# Redesigning a minibinder against a Leptospira DMP19 protein

The target is the DNA mimic protein DMP19 C-terminal domain-containing protein from Leptospira.

Target sequence: MLISLSESKKSDFGKKDFLKQSKEQKVFSTIWSLESEVNNGGFTQYFSNGSAETVHFLIEALKTIGAEKMAQICSDAIKVAFPKGLPSDPQKISNEASEFPDGVLENLESIDSKFYEYPDNLTELLFDFVSKNSKDFGEIEKTS

Starting binder sequence: SLAEYLEPVYAEAVEQLADAQRKLARAIEEGAPEREIRMYEIWVEALIEFIEEAEKMLEELAQ

The two are predicted to dock like this:
Amino acid sequence: MLISLSESKKSDFGKKDFLKQSKEQKVFSTIWSLESEVNNGGFTQYFSNGSAETVHFLIEALKTIGAEKMAQICSDAIKVAFPKGLPSDPQKISNEASEFPDGVLENLESIDSKFYEYPDNLTELLFDFVSKNSKDFGEIEKTS
Amino acid sequence: SLAEYLEPVYAEAVEQLADAQRKLARAIEEGAPEREIRMYEIWVEALIEFIEEAEKMLEELAQ
């Protein structure tokens, strides 16, 4: 059989069923989602997009890889954005973020600026974590 | 496998680097505020480092 059919698969990185990912995969996908959103549209974008499902794991993920300065910055962003507490439902997080008043938007922009200083090298910390936990990364889905 | 997890991550990072480089070039050409240019510079630097680490890890896994 010498005829090959072109097949295109869209990357589904970090968007597979987040709750079914391993703990180590959740750490990775949460931090990637954070960087991808904040560096393109600030914390407002991070909270309003599909990455909202990772917000409850964000601080734990950052501390797990040793990113303590980023954990504080992200904690401050969550407190500014959700002063009454982070909703448990990611859809509610996203919906509220799409309607942030100007005062919240301005405060989040200030915190974005601290994020862009990159006080922790997230890439180095994240790949060091993957290296030390590589055997725990393999399984996306378990049977019986 | 870790390799099966990382391959789509790597592909996405390469696409985001190309996009960030285009945004940076446009910002410079249009005389955007230094703060915006610096933001894209930082993201480009982060993506390059991310891609290098992902490539290194995928290469090690292929051995």

All structures and all effects on binding described here are computed, not measured.

## Trp43Val

Trp43, in the binder's second helix, rests against target Trp32, Glu35, Ser36 and Asn39. Replacing it with valine is predicted to be neutral, so the starting design remains the current lead. Of those partners, valine keeps only Asn39. The binder shifts, bringing its Gln16 against target Ser36 and its Ala46 against target Tyr118, which may offset the loss.

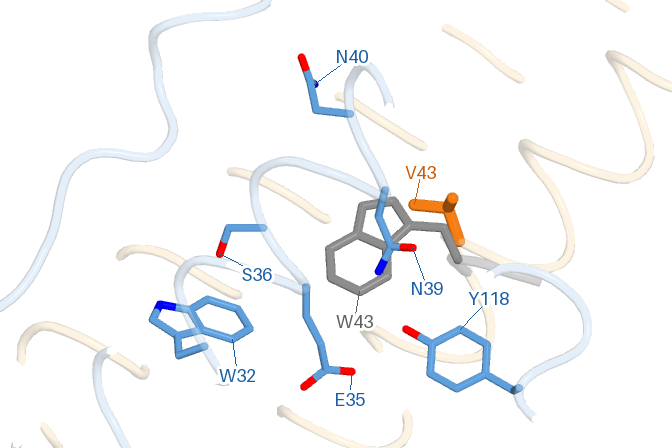
Trp43Val near target Trp32 and Asn39, with the old side chain gray, the new one orange and target residues blue. In every panel, a dashed line is a polar contact in that particular model; some don't hold up in repeat predictions, and the text doesn't count them.

## Trp43Thr

Threonine now replaces the same broadly packed tryptophan. This mutant is predicted to bind worse. Thr43 hydrogen-bonds to the backbone of target Asn39, but binder Lys23 loses its bond to target Asn40, as it does with valine. The difference may be that no compensating packing appears.

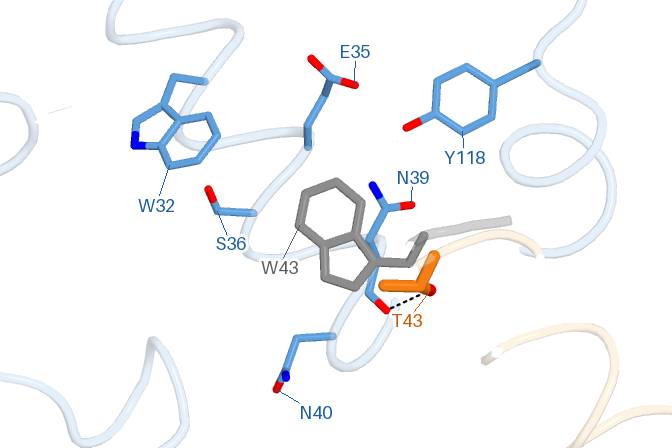
Trp43Thr beside target Trp32, Asn39 and Asn40.

## Val9Tyr

Val9, in the binder's first helix, touches target Phe13 and Phe28. Tyrosine here is predicted to be beneficial, and the mutant becomes the current lead. Its ring lies against target Phe28, Ser29 and Trp32. Spanning these two aromatics probably outweighs losing both the Phe13 contact and binder Trp43's contact with Trp32.

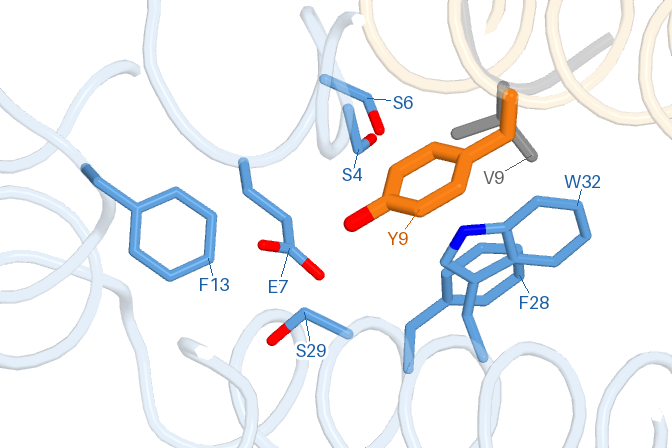
Val9Tyr among target Phe13, Phe28, Ser29 and Trp32.

## Tyr9His, Met39Tyr, Phe50Val and Glu53Tyr

Along with Tyr9, this mutant replaces three second-helix residues: Met39 on target Tyr116, Phe50 on target Phe28, Trp32 and Phe127, and Glu53 on target Thr123 and Phe127. The set is predicted to be strongly deleterious. The binder cannot be placed reliably, so blaming the smaller side chains at 9 and 50 is conjecture.

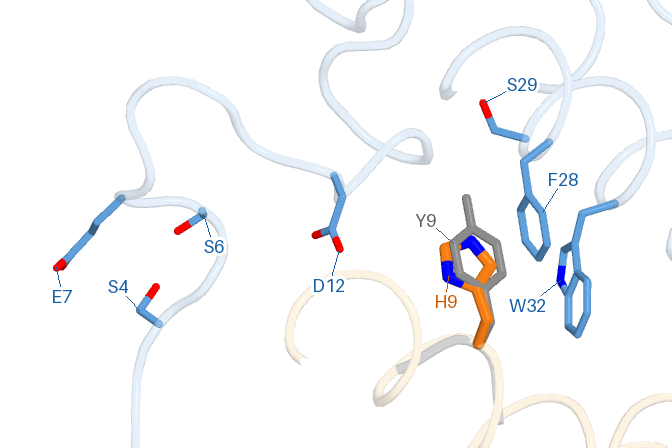
Tyr9His near target Phe28, Ser29 and Trp32.

## Leu2Phe, Glu12Asp, Glu49Ile and Glu53Tyr

Binder Leu2 touches target Val130, Ser134 and Phe137, Glu12 meets target Trp32, and Glu49 and Glu53 share target Thr123. With all four replaced, the modelled interaction gets much weaker. The binder moves, and Phe2 lacks the Ser134 contact, although Asp12 hydrogen-bonds to Trp32. The added rings may fit poorly, but no replacement is isolated.

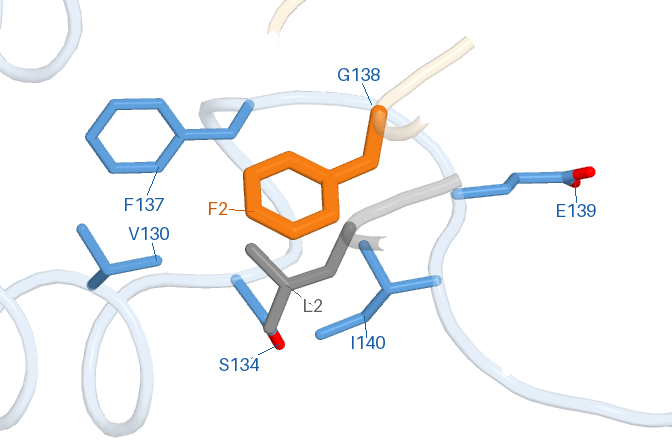
Leu2Phe beside target Val130, Ser134 and Phe137.

## Ala13Gly

Binder Ala13 presents its methyl group to target Trp32. Removing it is predicted to be neutral, and alanine stays. Glycine only grazes the ring, suggesting that this small contact contributes little.

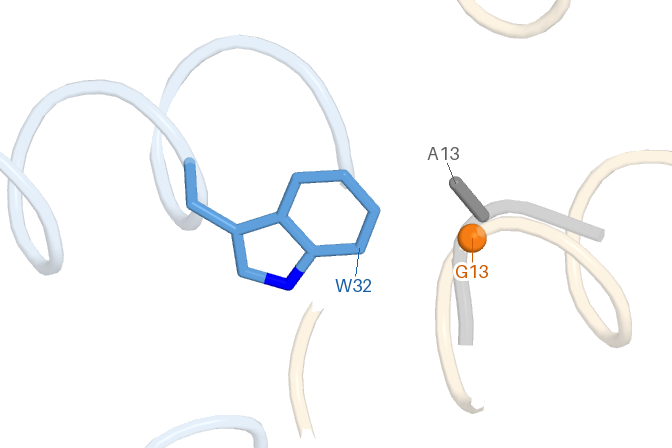
Ala13Gly next to target Trp32.

## Tyr9Ser

Serine replaces the binder tyrosine that spans target Phe28, Ser29 and Trp32. The mutant is predicted to bind far worse. Ser9 reaches only Phe28. Both side chains carry a hydroxyl, so tyrosine's advantage probably lies in the reach and flat surface of its ring.

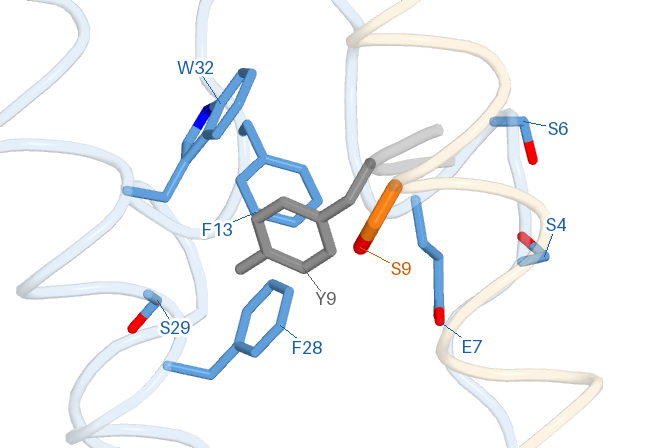
Tyr9Ser facing target Phe28, Ser29 and Trp32.

## Met39Arg

Binder Met39 leans on target Tyr116. Arginine leaves predicted binding about the same and is not adopted. It keeps that contact and hydrogen-bonds to the backbone of target Asn39 and Asn40. The cost of stripping water from a charged group may cancel the gain.

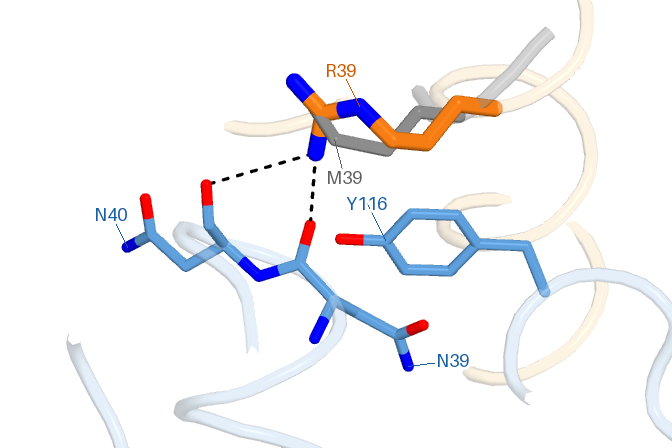
Met39Arg with target Asn39, Asn40 and Tyr116.

## Ser1Tyr

The binder's N-terminal serine only brushes target Phe137 and Gly138. Tyrosine is predicted to destabilize the complex greatly. It makes similarly faint contact, with target Gly138 and Glu139, so the contacts do not explain the penalty.

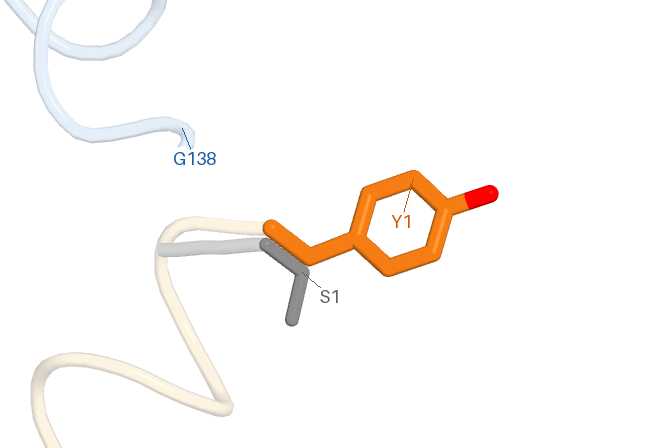
Ser1Tyr near target Gly138.

## Leu2His

Histidine replaces binder Leu2, which nestles against target Val130, Ser134 and Phe137. The modelled interaction gets weaker. His2 merely skims target Phe137, Gly138 and Glu139. The polar ring apparently gives up leucine's packing without forming a bond in return.

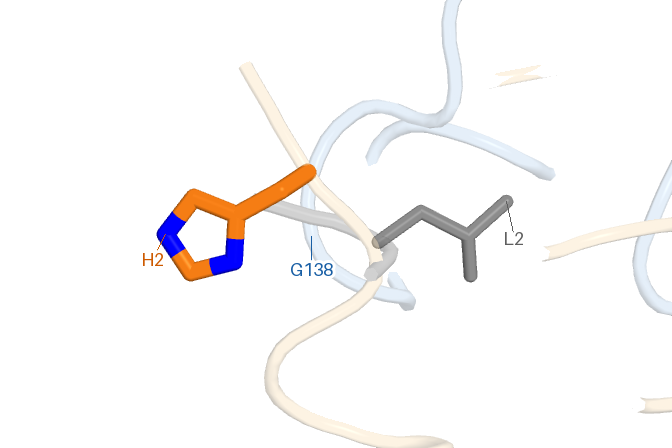
Leu2His near target Gly138, with the old binder laid onto the new pose.

## Tyr9Ser, Arg35Lys, Phe50Tyr and Ala54Lys

Binder Tyr9 and Phe50 share target Phe28 and Trp32, Arg35 hydrogen-bonds to the backbone of target Glu109, and Ala54 sits against target Phe127. Replacing them together is predicted to be highly deleterious. No dependable binding geometry emerges. Tyr9Ser is already costly alone, and a long, charged residue at 54 may add crowding.

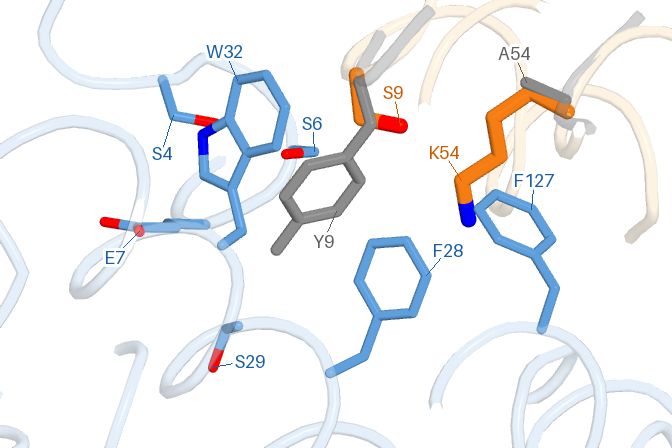
Tyr9Ser and Ala54Lys near target Phe28, Trp32 and Phe127, with the mutant laid onto the earlier design's pose.

## Glu12Asp, Asp19Leu, Phe50Tyr and Glu53Lys

Binder Glu12 touches target Trp32, Asp19 hardly reaches target Asn40, and Phe50 and Glu53 both meet target Phe127. The mutant is predicted to bind worse. In a shifted pose, Asp12 hydrogen-bonds to target Trp32, while Tyr50 keeps its aromatic partners and adds target Thr123. These contacts offer no clear cause for the decline.

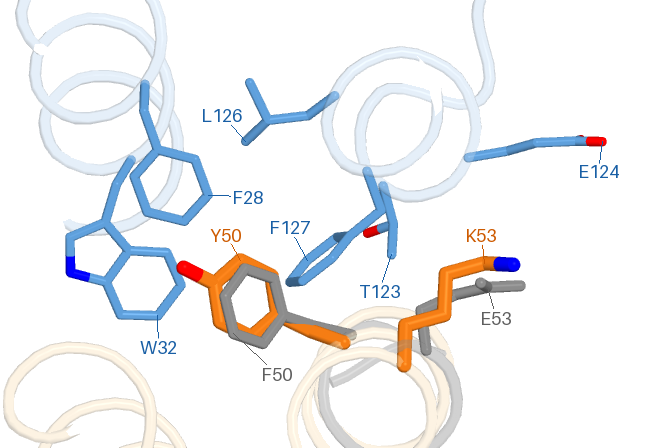
Phe50Tyr and Glu53Lys among target Phe28, Trp32, Thr123 and Phe127.

## Tyr5Val, Ala13Val, Ile42Ser and Phe50Tyr

Binder Tyr5 lies against target Gln25, Phe28 and Phe137 and hydrogen-bonds to the Gln25 backbone. Ala13 and Phe50 touch target Trp32, and Ile42 touches target Tyr118. Their replacements are predicted to destabilize the complex severely.

Ser42 and Tyr50 gain hydrogen bonds to target Asn39 and Glu35, respectively. However, binder positions 5, 6 and 50 all lose target Phe28, and positions 2 and 5 lose target Phe137. The new polar bonds probably cannot repay so much lost hydrophobic packing.

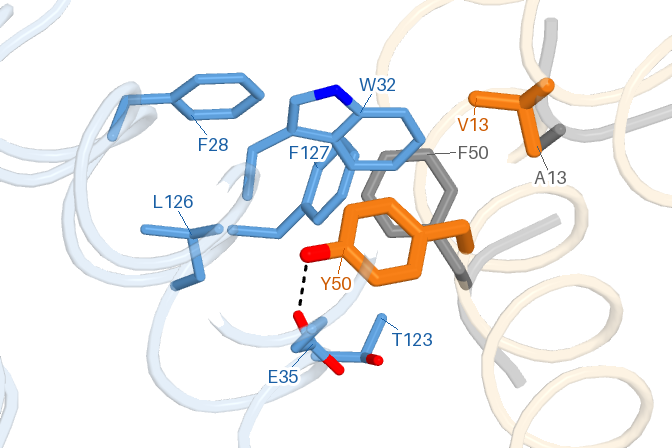
Phe50Tyr and Ala13Val near target Phe28, Trp32, Glu35 and Phe127.

## Tyr9Ala, Asp19Leu, Lys23Gly and Arg35Lys

Binder Tyr9 covers target Phe28, Ser29 and Trp32, Asp19 and Lys23 graze target Asn40, and Arg35 bonds to target Glu109. After these replacements, the modelled interaction is far weaker. The binder shifts, Ala9 meets target Phe13 and Phe28, and the other three make no lasting contact. Losing the ring is a likely contributor, given Tyr9Ser.

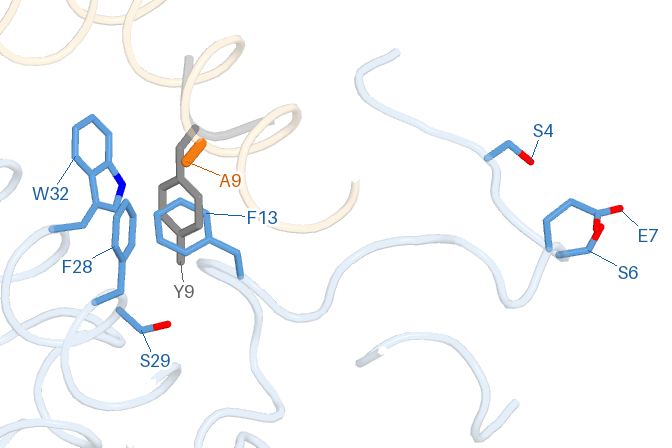
Tyr9Ala beside target Phe13, Phe28 and Trp32.

## Leu2Arg, Glu12Gln, Lys23Ala and Arg35Tyr

This mutant alters binder Leu2, on target Val130, Ser134 and Phe137, along with Glu12, Lys23 and Arg35, which face target Trp32, Asn40 and Glu109, respectively. It is predicted to bind much worse. The pose changes, Arg2 loses target Val130, and Tyr35 lacks arginine's backbone bond. Those losses may outweigh a new hydrogen bond from Gln12 to target Trp32.

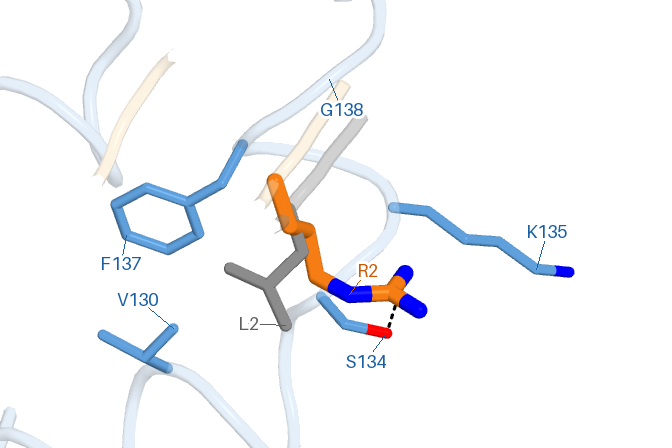
Leu2Arg near target Val130, Ser134 and Phe137.

## Phe50Ile

Binder Phe50 sits among target Phe28, Trp32 and Phe127. Isoleucine is predicted to be deleterious. It keeps the latter two partners and adds target Thr123, but misses Phe28. Hydrophobicity alone seems insufficient where a ring can bridge the aromatic cluster.

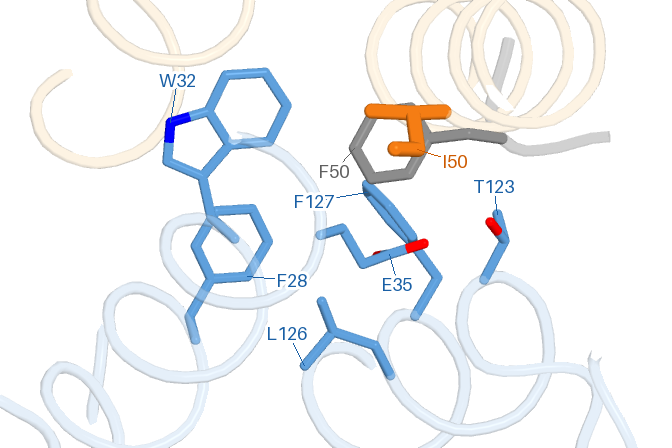
Phe50Ile among target Phe28, Trp32, Thr123 and Phe127.

## Leu2Thr

Threonine takes the place of binder Leu2 against target Val130, Ser134 and Phe137. The predicted effect is neutral, and leucine is retained. Thr2 still touches Phe137 and hydrogen-bonds to the Ser134 backbone. Unlike histidine, it appears to compensate for the packing it gives up.

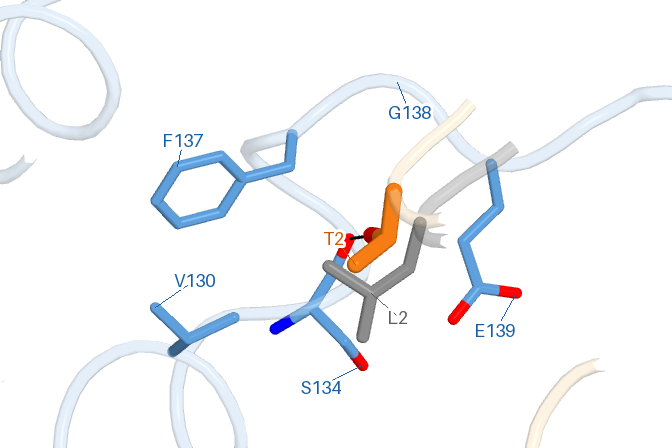
Leu2Thr beside target Val130, Ser134 and Phe137.

## Tyr5Phe, Ile37Val, Ile42Thr and Ala46Val

Binder Tyr5 contacts target Gln25, Phe28 and Phe137, while Ile37 has no persistent target partner. Ile42 rests on target Tyr118, and Ala46 lightly touches target Glu35, Asn39, Tyr118 and Thr123. Together the replacements are predicted to stabilize the complex, and all four pass into the current lead.

Phe5 keeps the ring's packing without the hydrogen bond to target Gln25, and Val37 remains unengaged. Thr42 meets target Tyr116 and Tyr118 and bonds to the Tyr116 backbone. Val46 settles against target Tyr118, and binder Trp43 regains target Trp32. A closer fit around the two target tyrosines plausibly explains the gain, though no single replacement can be credited.

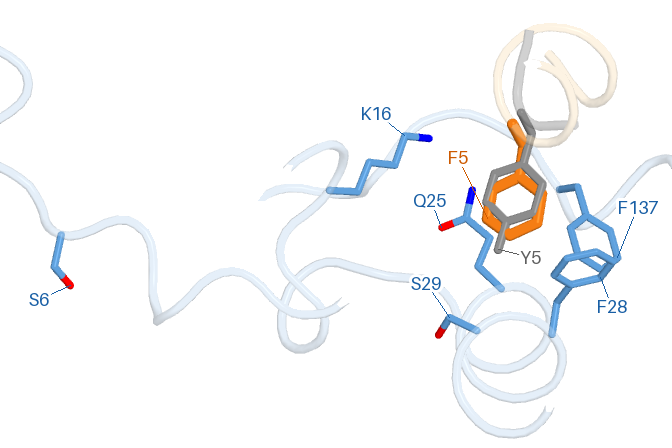
Tyr5Phe near target Gln25, Phe28 and Phe137.

## Tyr9Phe, Ala13Leu, Met39Tyr and Val46Asn

In the current lead, Tyr9 and Ala13 share target Trp32, Met39 touches target Asn39, Asn40 and Tyr116, and Val46 meets target Tyr118. Replacing all four is predicted to be strongly deleterious. The binder repositions: Phe9 lacks target Ser29, Tyr39 keeps only target Tyr116, Thr42 stops packing against that residue, and Phe50 loses target Phe28. Extra bulk at 13 and 39 may displace the helices, but the effects cannot be separated.

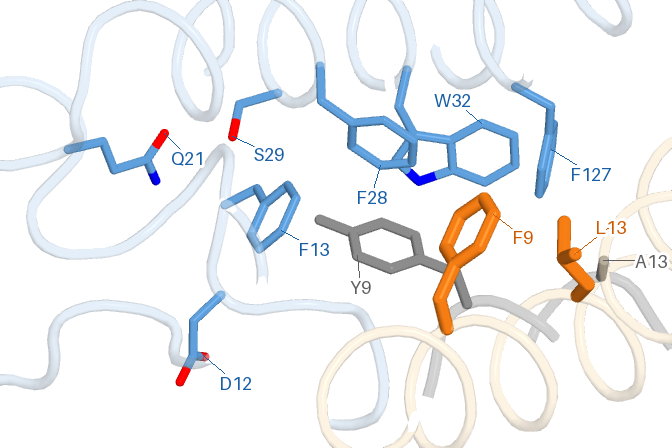
Tyr9Phe and Ala13Leu beside target Phe28, Ser29 and Trp32.

## The resulting design

The best design carries Tyr5Phe, Val9Tyr, Ile37Val, Ile42Thr and Ala46Val. It is predicted to bind far better than the starting binder, with a confidently modelled interface.

Final binder sequence: SLAEFLEPYYAEAVEQLADAQRKLARAIEEGAPEREVRMYETWVEVLIEFIEEAEKMLEELAQ

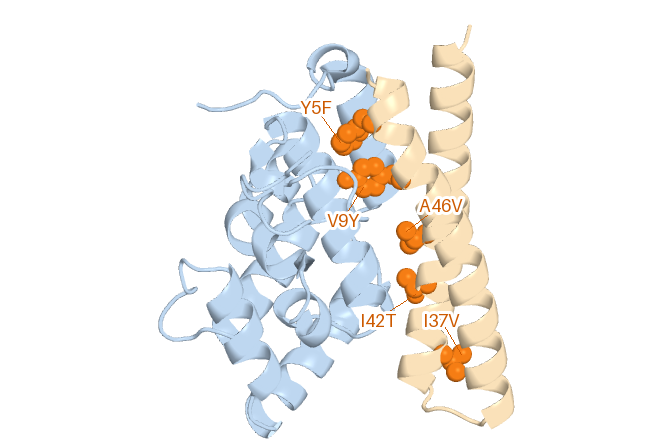
The final complex, with the target pale blue, the binder pale orange and side chains that differ from the start as orange spheres.

## What this target wants from a binder

The predictions favor broad packing on the target's aromatic surface of Phe28, Trp32, Phe127 and Phe137. The clearest preferences are tyrosine at binder position 9 and phenylalanine at 50, each bridging target Phe28 and Trp32. An aromatic ring at 5 and leucine or threonine at 2 cover target Phe137.

Near target Tyr116 and Tyr118, the predictions favor compact, branched threonine at binder position 42 and valine at 46, although that evidence comes from a combined mutant. Other binder positions allow some choice: alanine or glycine at 13, methionine or arginine at 39, and tryptophan or valine at 43.

The models disfavor serine at binder position 9, isoleucine at 50, threonine at 43, histidine at 2 and tyrosine at 1. Tyrosine at 50 is suspect, but appears only alongside other replacements. Above all, they discourage giving up packing on target Phe28, even where new hydrogen bonds form elsewhere.